# Fitting a helical minibinder to a largely nonpolar site

A surface built mostly from helices offers few free backbone groups for hydrogen bonding, so a binder must recognize it through side chains. This site combined small, aliphatic and aromatic residues with several acidic ones, and the problem was to cover the nonpolar relief without burying unpaired charges. The target was the HTH-type transcriptional regulator MT1864/Rv1816-like C-terminal domain-containing protein from Actinomycetes.

Target sequence: MRQEGFTRLAHRLAEVRPSADPVRDLTALVSAYLGNALEHPDLYRVMFDANFEPEDAKAADDTLEYLVQAAERGRRDGRYREDVVALELATQSWAIAHGVVSLVANGPLPRGTLDHGAALLTALFVSVGDQPRRCHRSVRRGWRLPA

The binder had 76 residues and met the site with two helices.

Starting sequence: MSEEELRELGERVRERFESADELLLSALRELIRGSGSPESRERFDRALDFFVEAFQEFRDFHMRVIEYRMRRRRES

This is the structural model for those sequences.
Amino acid sequence: MRQEGFTRLAHRLAEVRPSADPVRDLTALVSAYLGNALEHPDLYRVMFDANFEPEDAKAADDTLEYLVQAAERGRRDGRYREDVVALELATQSWAIAHGVVSLVANGPLPRGTLDHGAALLTALFVSVGDQPRRCHRSVRRGWRLPA
Amino acid sequence: MSEEELRELGERVRERFESADELLLSALRELIRGSGSPESRERFDRALDFFVEAFQEFRDFHMRVIEYRMRRRRES
Repeated sequence: MRQEGFTRLAHRLAEVRPSADPVRDLTALVSAYLGNALEHPDLYRVMFDANFEPEDAKAADDTLEYLVQAAERGRRDGRYREDVVALELATQSWAIAHGVVSLVANGPLPRGTLDHGAALLTALFVSVGDQPRRCHRSVRRGWRLPA
Repeated sequence: MSEEELRELGERVRERFESADELLLSALRELIRGSGSPESRERFDRALDFFVEAFQEFRDFHMRVIEYRMRRRRES
């Protein structure tokens, strides 16, 4: 059951088509995480609570790796500062998605709260070196909330 | 490290991560509901840093569990 949840998330993340824009790509991966959690809130809760099980840790790391690779491309392509640690940026991006979805799915905040995720990602990416106007465009293009 | 020591470490890591999660959600809620004040943004940034640290401790703990289990298998 928990393994099925991580497999579903990994499949969802794998469907994000890479582009020439690594900031757009990282944003799209965060959006896919959000969408998966919103579509399957009970499964998401089980997956999050089970993060401390060793047999599930590898599956969780594999899903995070999609974000790490996009963050590394952003660093390598010069969007982020060269000293950025891709794992840290990926974890921060994931934590924003987790926080926003938790407040909406479990309450107390309304669905409109999801839109704050894009603004928070923009602020994060700028703080690690991205150019504000270019970042805003990349995030807007990558941010995809489910219907 | 003994099995009991590893279990106790796991309890501390879980407790710390749960605290980090609560702090992140509280700070994020305040940031969204507030006027976006510098104080609320700074609090969110700190909560995010704490969350990343707690997550790193979680990853480190899982590596220790994996190493412990592999060592036991080799010794049995």

All structures and outcomes were computed, and none was measured experimentally. Each step was compared with the reference, the best design up to that point.

## Step 1: Leu28Tyr

Leu28Tyr, in the binder's first helix, was predicted to be severely damaging. The leucine had rested on target Gly99, Val100 and Leu103, whereas the variant could not be placed reliably. A rigid ring with a hydroxyl was probably too large or too polar for that space.

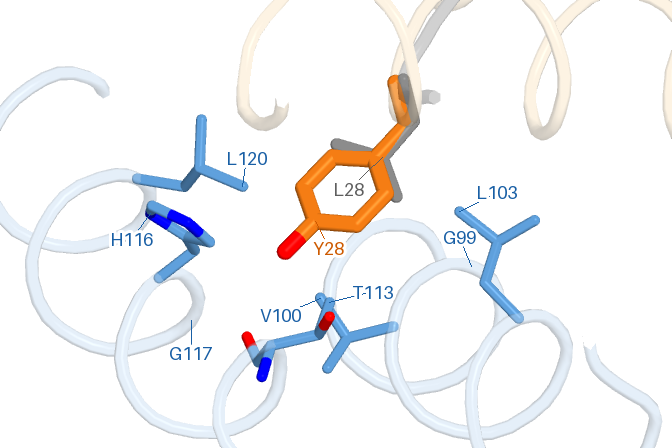
Leu28Tyr overlaid on the earlier pose, with the old side chain gray, the new one orange and target residues, including Gly99, Val100 and Leu103, blue. In every panel, a dashed line is a polar contact in that particular model; the text follows the consensus of the predictions, so the two can differ.

## Step 2: Arg14Thr

Arg14Thr left predicted binding essentially unchanged and was not kept. This first-helix arginine had no stable partner, and threonine only grazed target Ala50. Some packing elsewhere disappeared, including that of binder Phe17 on target Phe48, at no evident cost.

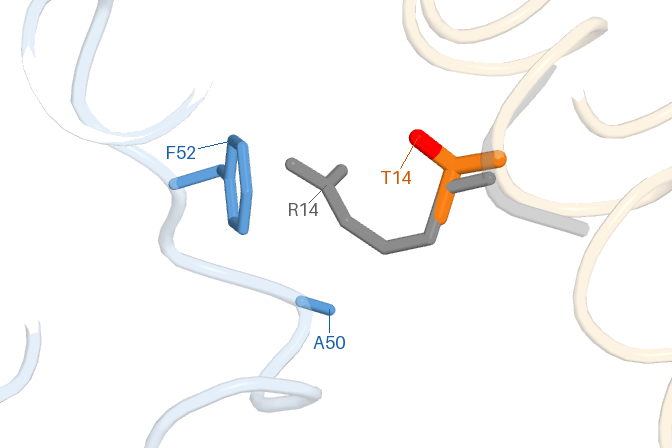
Arg14Thr with target Ala50 and Phe52.

## Step 3: Asp21Tyr

The first-helix replacement Asp21Tyr was computed to be highly unfavorable. Aspartate had formed a hydrogen bond with target His98, and with tyrosine no dependable model of the complex emerged. Either the loss of that bond or the added bulk could have been responsible.

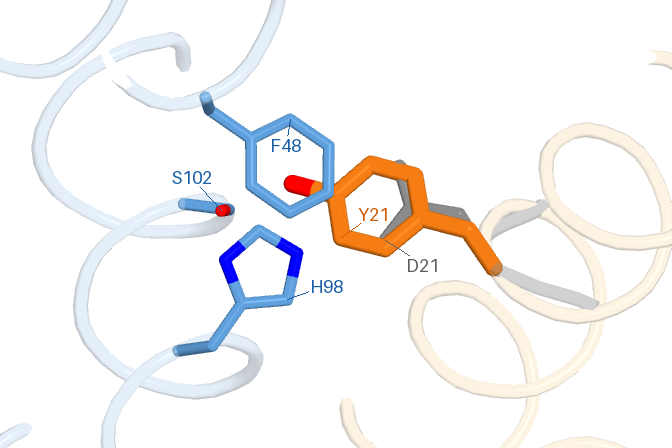
Asp21Tyr overlaid on the earlier pose, with target Phe48, His98 and Ser102.

## Step 4: Leu25Ile, Leu28His and Val52Ala

Together, Leu25Ile, Leu28His and Val52Ala greatly reduced predicted binding. The two leucines had covered the target helix from Gly99 to Leu103, while Val52, in the binder's second helix, had met target Thr91 and Gln92. The variant's position on the target was uncertain. A polar histidine in a nonpolar patch was a plausible cause, but the three effects could not be separated.

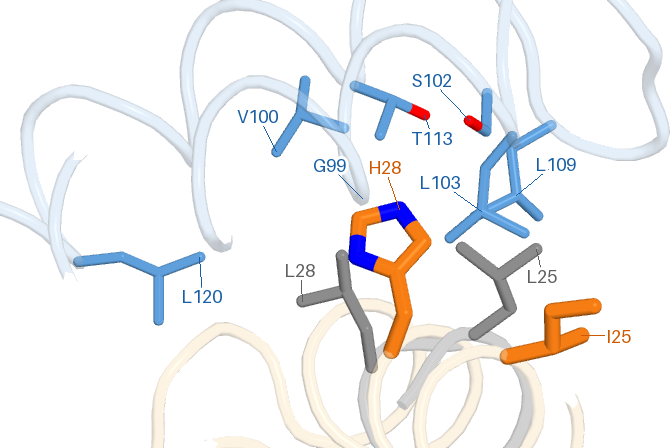
Leu28His and Leu25Ile overlaid on the earlier pose, with target Gly99, Val100, Ser102 and Leu103.

## Step 5: Arg69Val

Arg69Val, late in the second helix, was expected to hurt binding. Both side chains lay against target Pro54, so the local contacts did not explain the result, although binder Phe17 lost its contact with target Phe48. Valine's weaker preference for helices may have contributed.

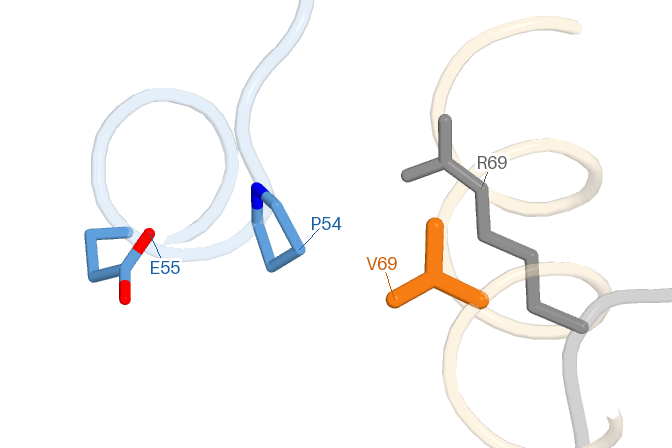
Arg69Val with target Pro54 and Glu55.

## Step 6: Phe55Leu

Predicted binding was sharply reduced by Phe55Leu in the second helix. Phenylalanine had spanned target Leu64, Thr91 and Trp94, and leucine retained only the latter two. Since both are hydrophobic, the ring's reach and broad face probably mattered.

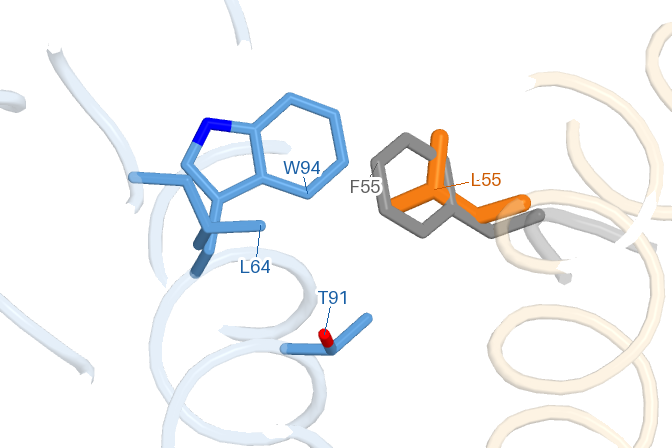
Phe55Leu with target Leu64, Thr91 and Trp94.

## Step 7: Ile32His

Ile32His, near the end of the first helix, was computed to be unfavorable. Histidine preserved the contacts with target Leu109 and Thr113 but lost the one with His116. Binder Arg33 and Arg59 also parted from target Leu109 and Leu87, respectively. The polar ring seemed a poorer match here than an aliphatic side chain.

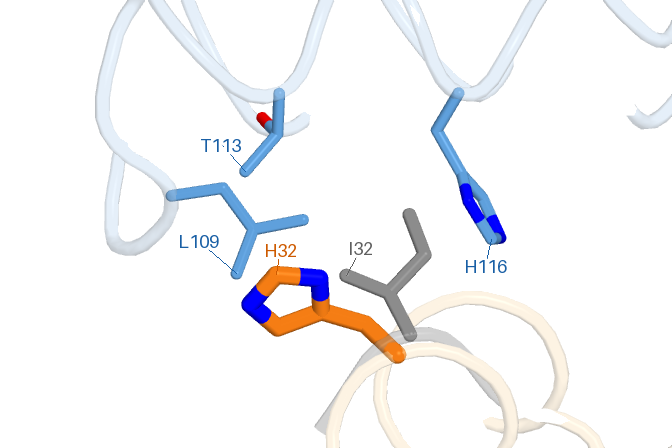
Ile32His with target Leu109, Thr113 and His116.

## Step 8: Arg29Leu

Arg29Leu improved predicted binding, and the variant became the reference. From the first helix, arginine had leaned on target Leu103 and Pro108. Leucine kept both and added Leu109, plausibly because it could settle into this nonpolar patch without a charge to keep solvated. Elsewhere, binder Glu18 gained contact with target Ala50, while binder Phe17 and Arg33 lost their packing.

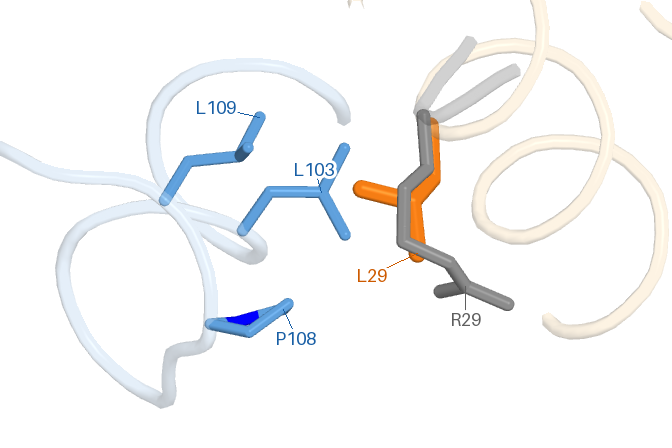
Arg29Leu with target Leu103, Pro108 and Leu109.

## Step 9: His62Arg

His62Arg, in the second helix, was predicted to be advantageous and was carried forward with Leu29. Histidine had touched target Phe52 and Ala57. Arginine stayed against Phe52 and formed a salt bridge with target Asp61, suggesting that a long, positive side chain suited this acidic region. Binder Phe17 regained target Phe48, and binder Glu18 left target Ala50.

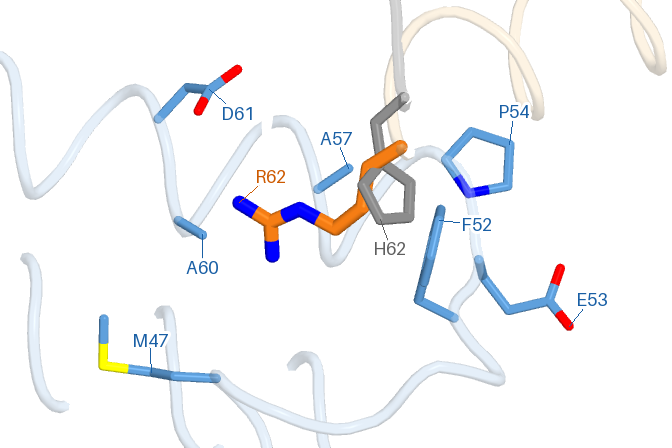
His62Arg with nearby target residues, including Phe52, Ala57 and Asp61.

## Step 10: Asp45His

With Asp45His, predicted binding was about the same, and the reference stood. Neither side chain at this second-helix position engaged the target consistently, which fitted the lack of effect.

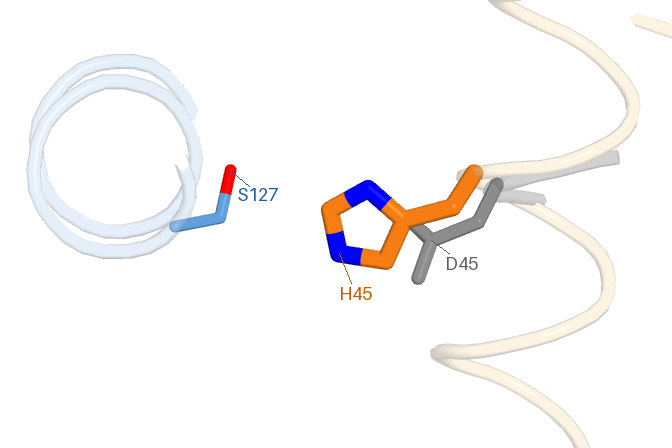
Asp45His with target Ser127.

## Step 11: Phe58Leu

Phe58Leu was predicted to be tolerated but was not adopted. In the reference, this second-helix ring only brushed target Met47 and Asp49, and leucine made similarly slight contact with Ala50. The same replacement had been costly at binder position 55, where the ring was more firmly engaged.

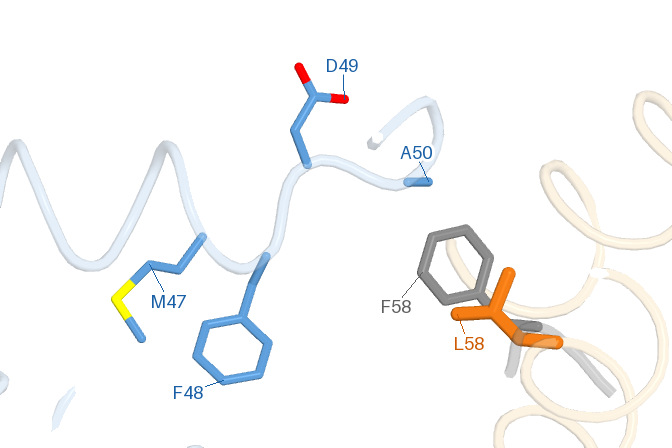
Phe58Leu with target Met47, Phe48, Asp49 and Ala50.

## Step 12: Leu28Met, Asp45His and Arg69Asn

The combination of Leu28Met, Asp45His and Arg69Asn was computed to be favorable, and all three entered the reference. Methionine kept target Gly99 and Val100, gave up Leu103 and reached Ile96 and Leu120. Binder His45 skimmed target Ala123, Leu124 and Ser127, while position 69 remained in marginal contact with target Phe52. Binder Leu31 and Phe44 gained packing against target Leu120 and Ile96, respectively, and binder Asp49 gained a hydrogen bond to target Gln92.

A flexible methionine adapting to the nonpolar surface was an attractive explanation, especially as Asp45His alone had made no clear difference. However, neither Leu28Met nor Arg69Asn was tested alone, so the gain belonged to the set.

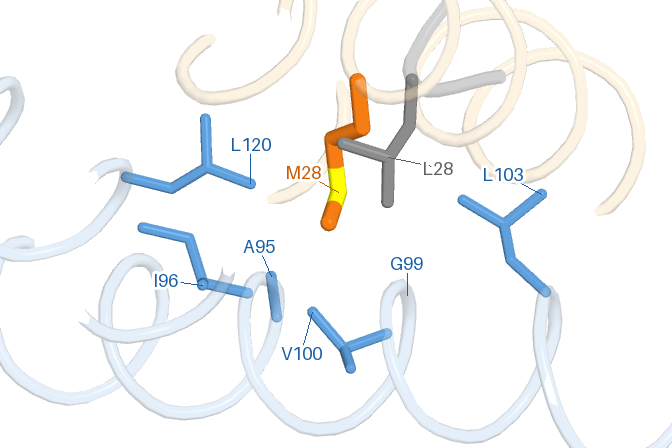
Leu28Met with target residues including Ile96, Gly99, Val100 and Leu120.

## Step 13: Glu18Asp, Val52Arg and Arg59Ala

Glu18Asp, Val52Arg and Arg59Ala were jointly expected to hurt binding. Binder position 18 had no steady partner before or after. Arg52 retained valine's contacts with target Glu88, Thr91 and Gln92 and added a salt bridge to Glu88, whereas alanine at binder position 59 removed the bridge to target Asp61. Binder Arg73 also lost its bridge to target Glu53, and binder Phe58 its packing on target Met47. The new ion pair apparently did not offset the losses, though no single replacement could be blamed.

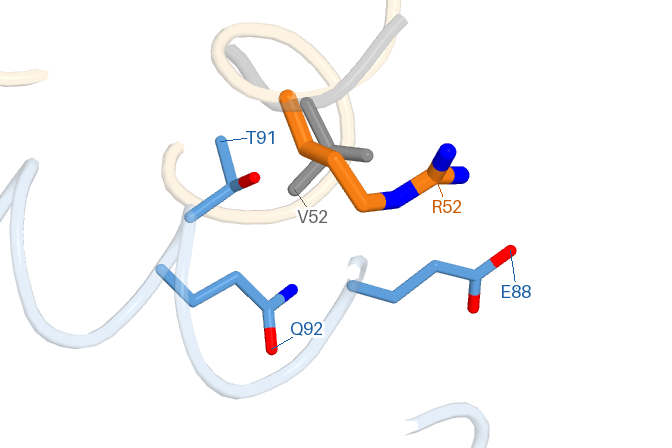
Val52Arg with target Glu88, Thr91 and Gln92.

## Step 14: Phe44Ser

Phe44Ser, in the second helix, reduced predicted binding. The ring had covered target Ile96 and Leu120, and the small, polar serine made no lasting contact. Binder Met28 also lost target Leu120, and binder Phe55 lost target Met47, suggesting that the ring supported packing beyond its own.

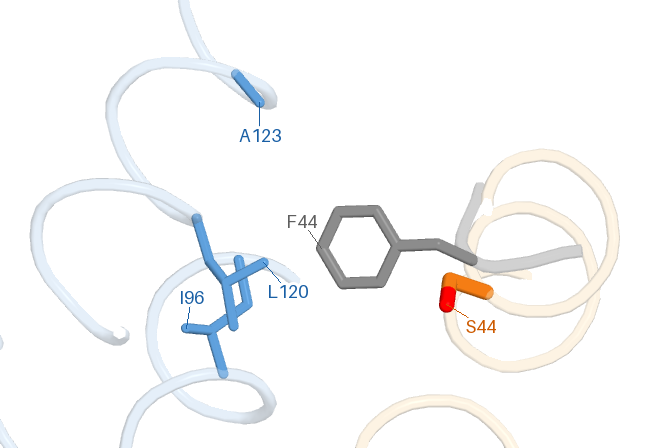
Phe44Ser with target Ile96, Leu120 and Ala123.

## Step 15: Arg59Tyr

Arg59Tyr was predicted to be damaging. Tyrosine still reached from the second helix to target Asp61, but a neutral ring could not reproduce arginine's salt bridge. Charge therefore appeared to matter more here than simple contact.

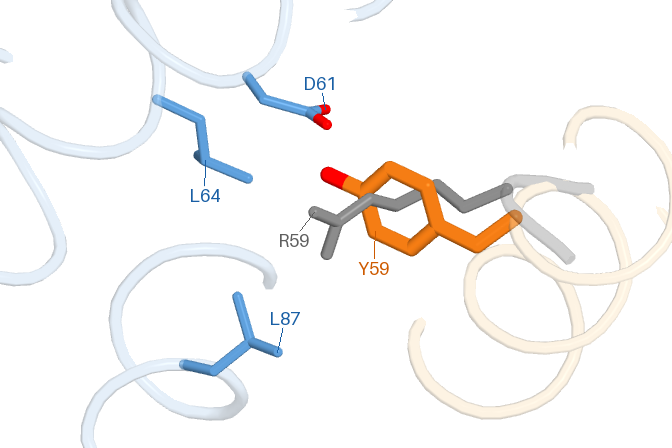
Arg59Tyr with target Asp61, Leu64 and Leu87.

## Step 16: Met28Ile

Met28Ile made little difference to predicted binding, so methionine stayed. Isoleucine held on to target Gly99 and Leu120 and exchanged Ile96 and Val100 for Leu103. This patch seemed to accept aliphatic side chains of different shapes.

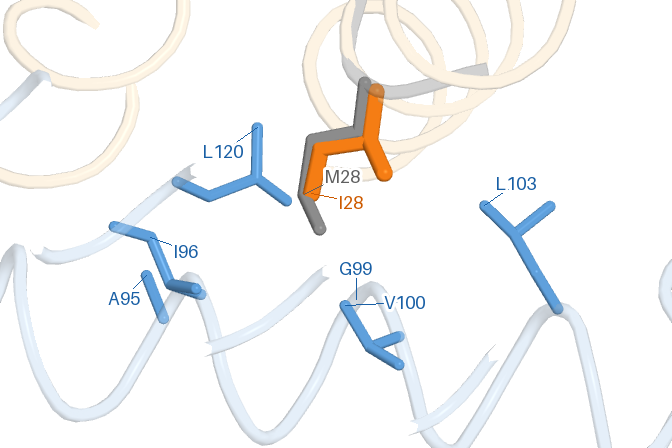
Met28Ile with target residues including Ile96, Gly99, Leu103 and Leu120.

## The final design and the target's preferences

The best design was the reference from step 12, carrying Leu28Met, Arg29Leu, Asp45His, His62Arg and Arg69Asn. Its predicted binding was greatly improved over the start, and its interface was modelled with confidence.

Final sequence: MSEEELRELGERVRERFESADELLLSAMLELIRGSGSPESRERFHRALDFFVEAFQEFRDFRMRVIEYNMRRRRES

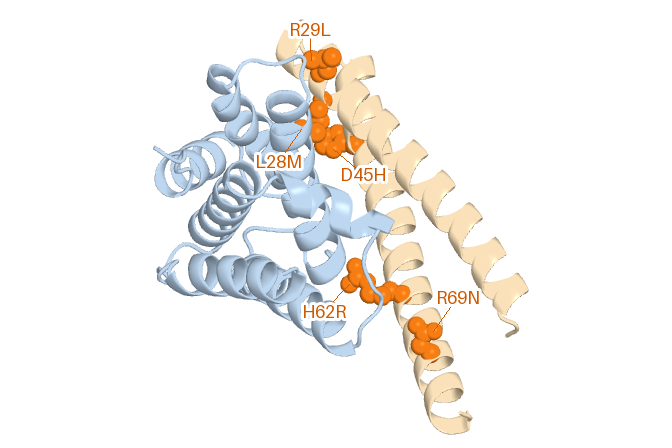
The final complex, with the target pale blue, the binder pale orange and the side chains that differ from the start as orange spheres.

On the binder's first helix, the predictions favored aliphatic side chains: methionine or isoleucine at 28 over target Gly99 and Leu120, leucine at 29 against target Pro108 and Leu109, and isoleucine at 32. They also favored keeping Asp21 opposite target His98, although only tyrosine was tried in its place.

On the second helix, they favored phenylalanine at 44, against target Ile96 and Leu120, and at 55, against target Thr91 and Trp94. Arginine was preferred at 59 and 62, near target Asp61. Of those two, only Arg59 kept its salt bridge in the final model, where Arg62 lay against target Phe52 and Ala57. Binder positions 14, 45 and 58 tolerated the replacements tried.

The predictions argued against tyrosine at binder positions 21, 28 and 59, histidine at 32, valine at 69, and smaller side chains in place of the rings at 44 and 55.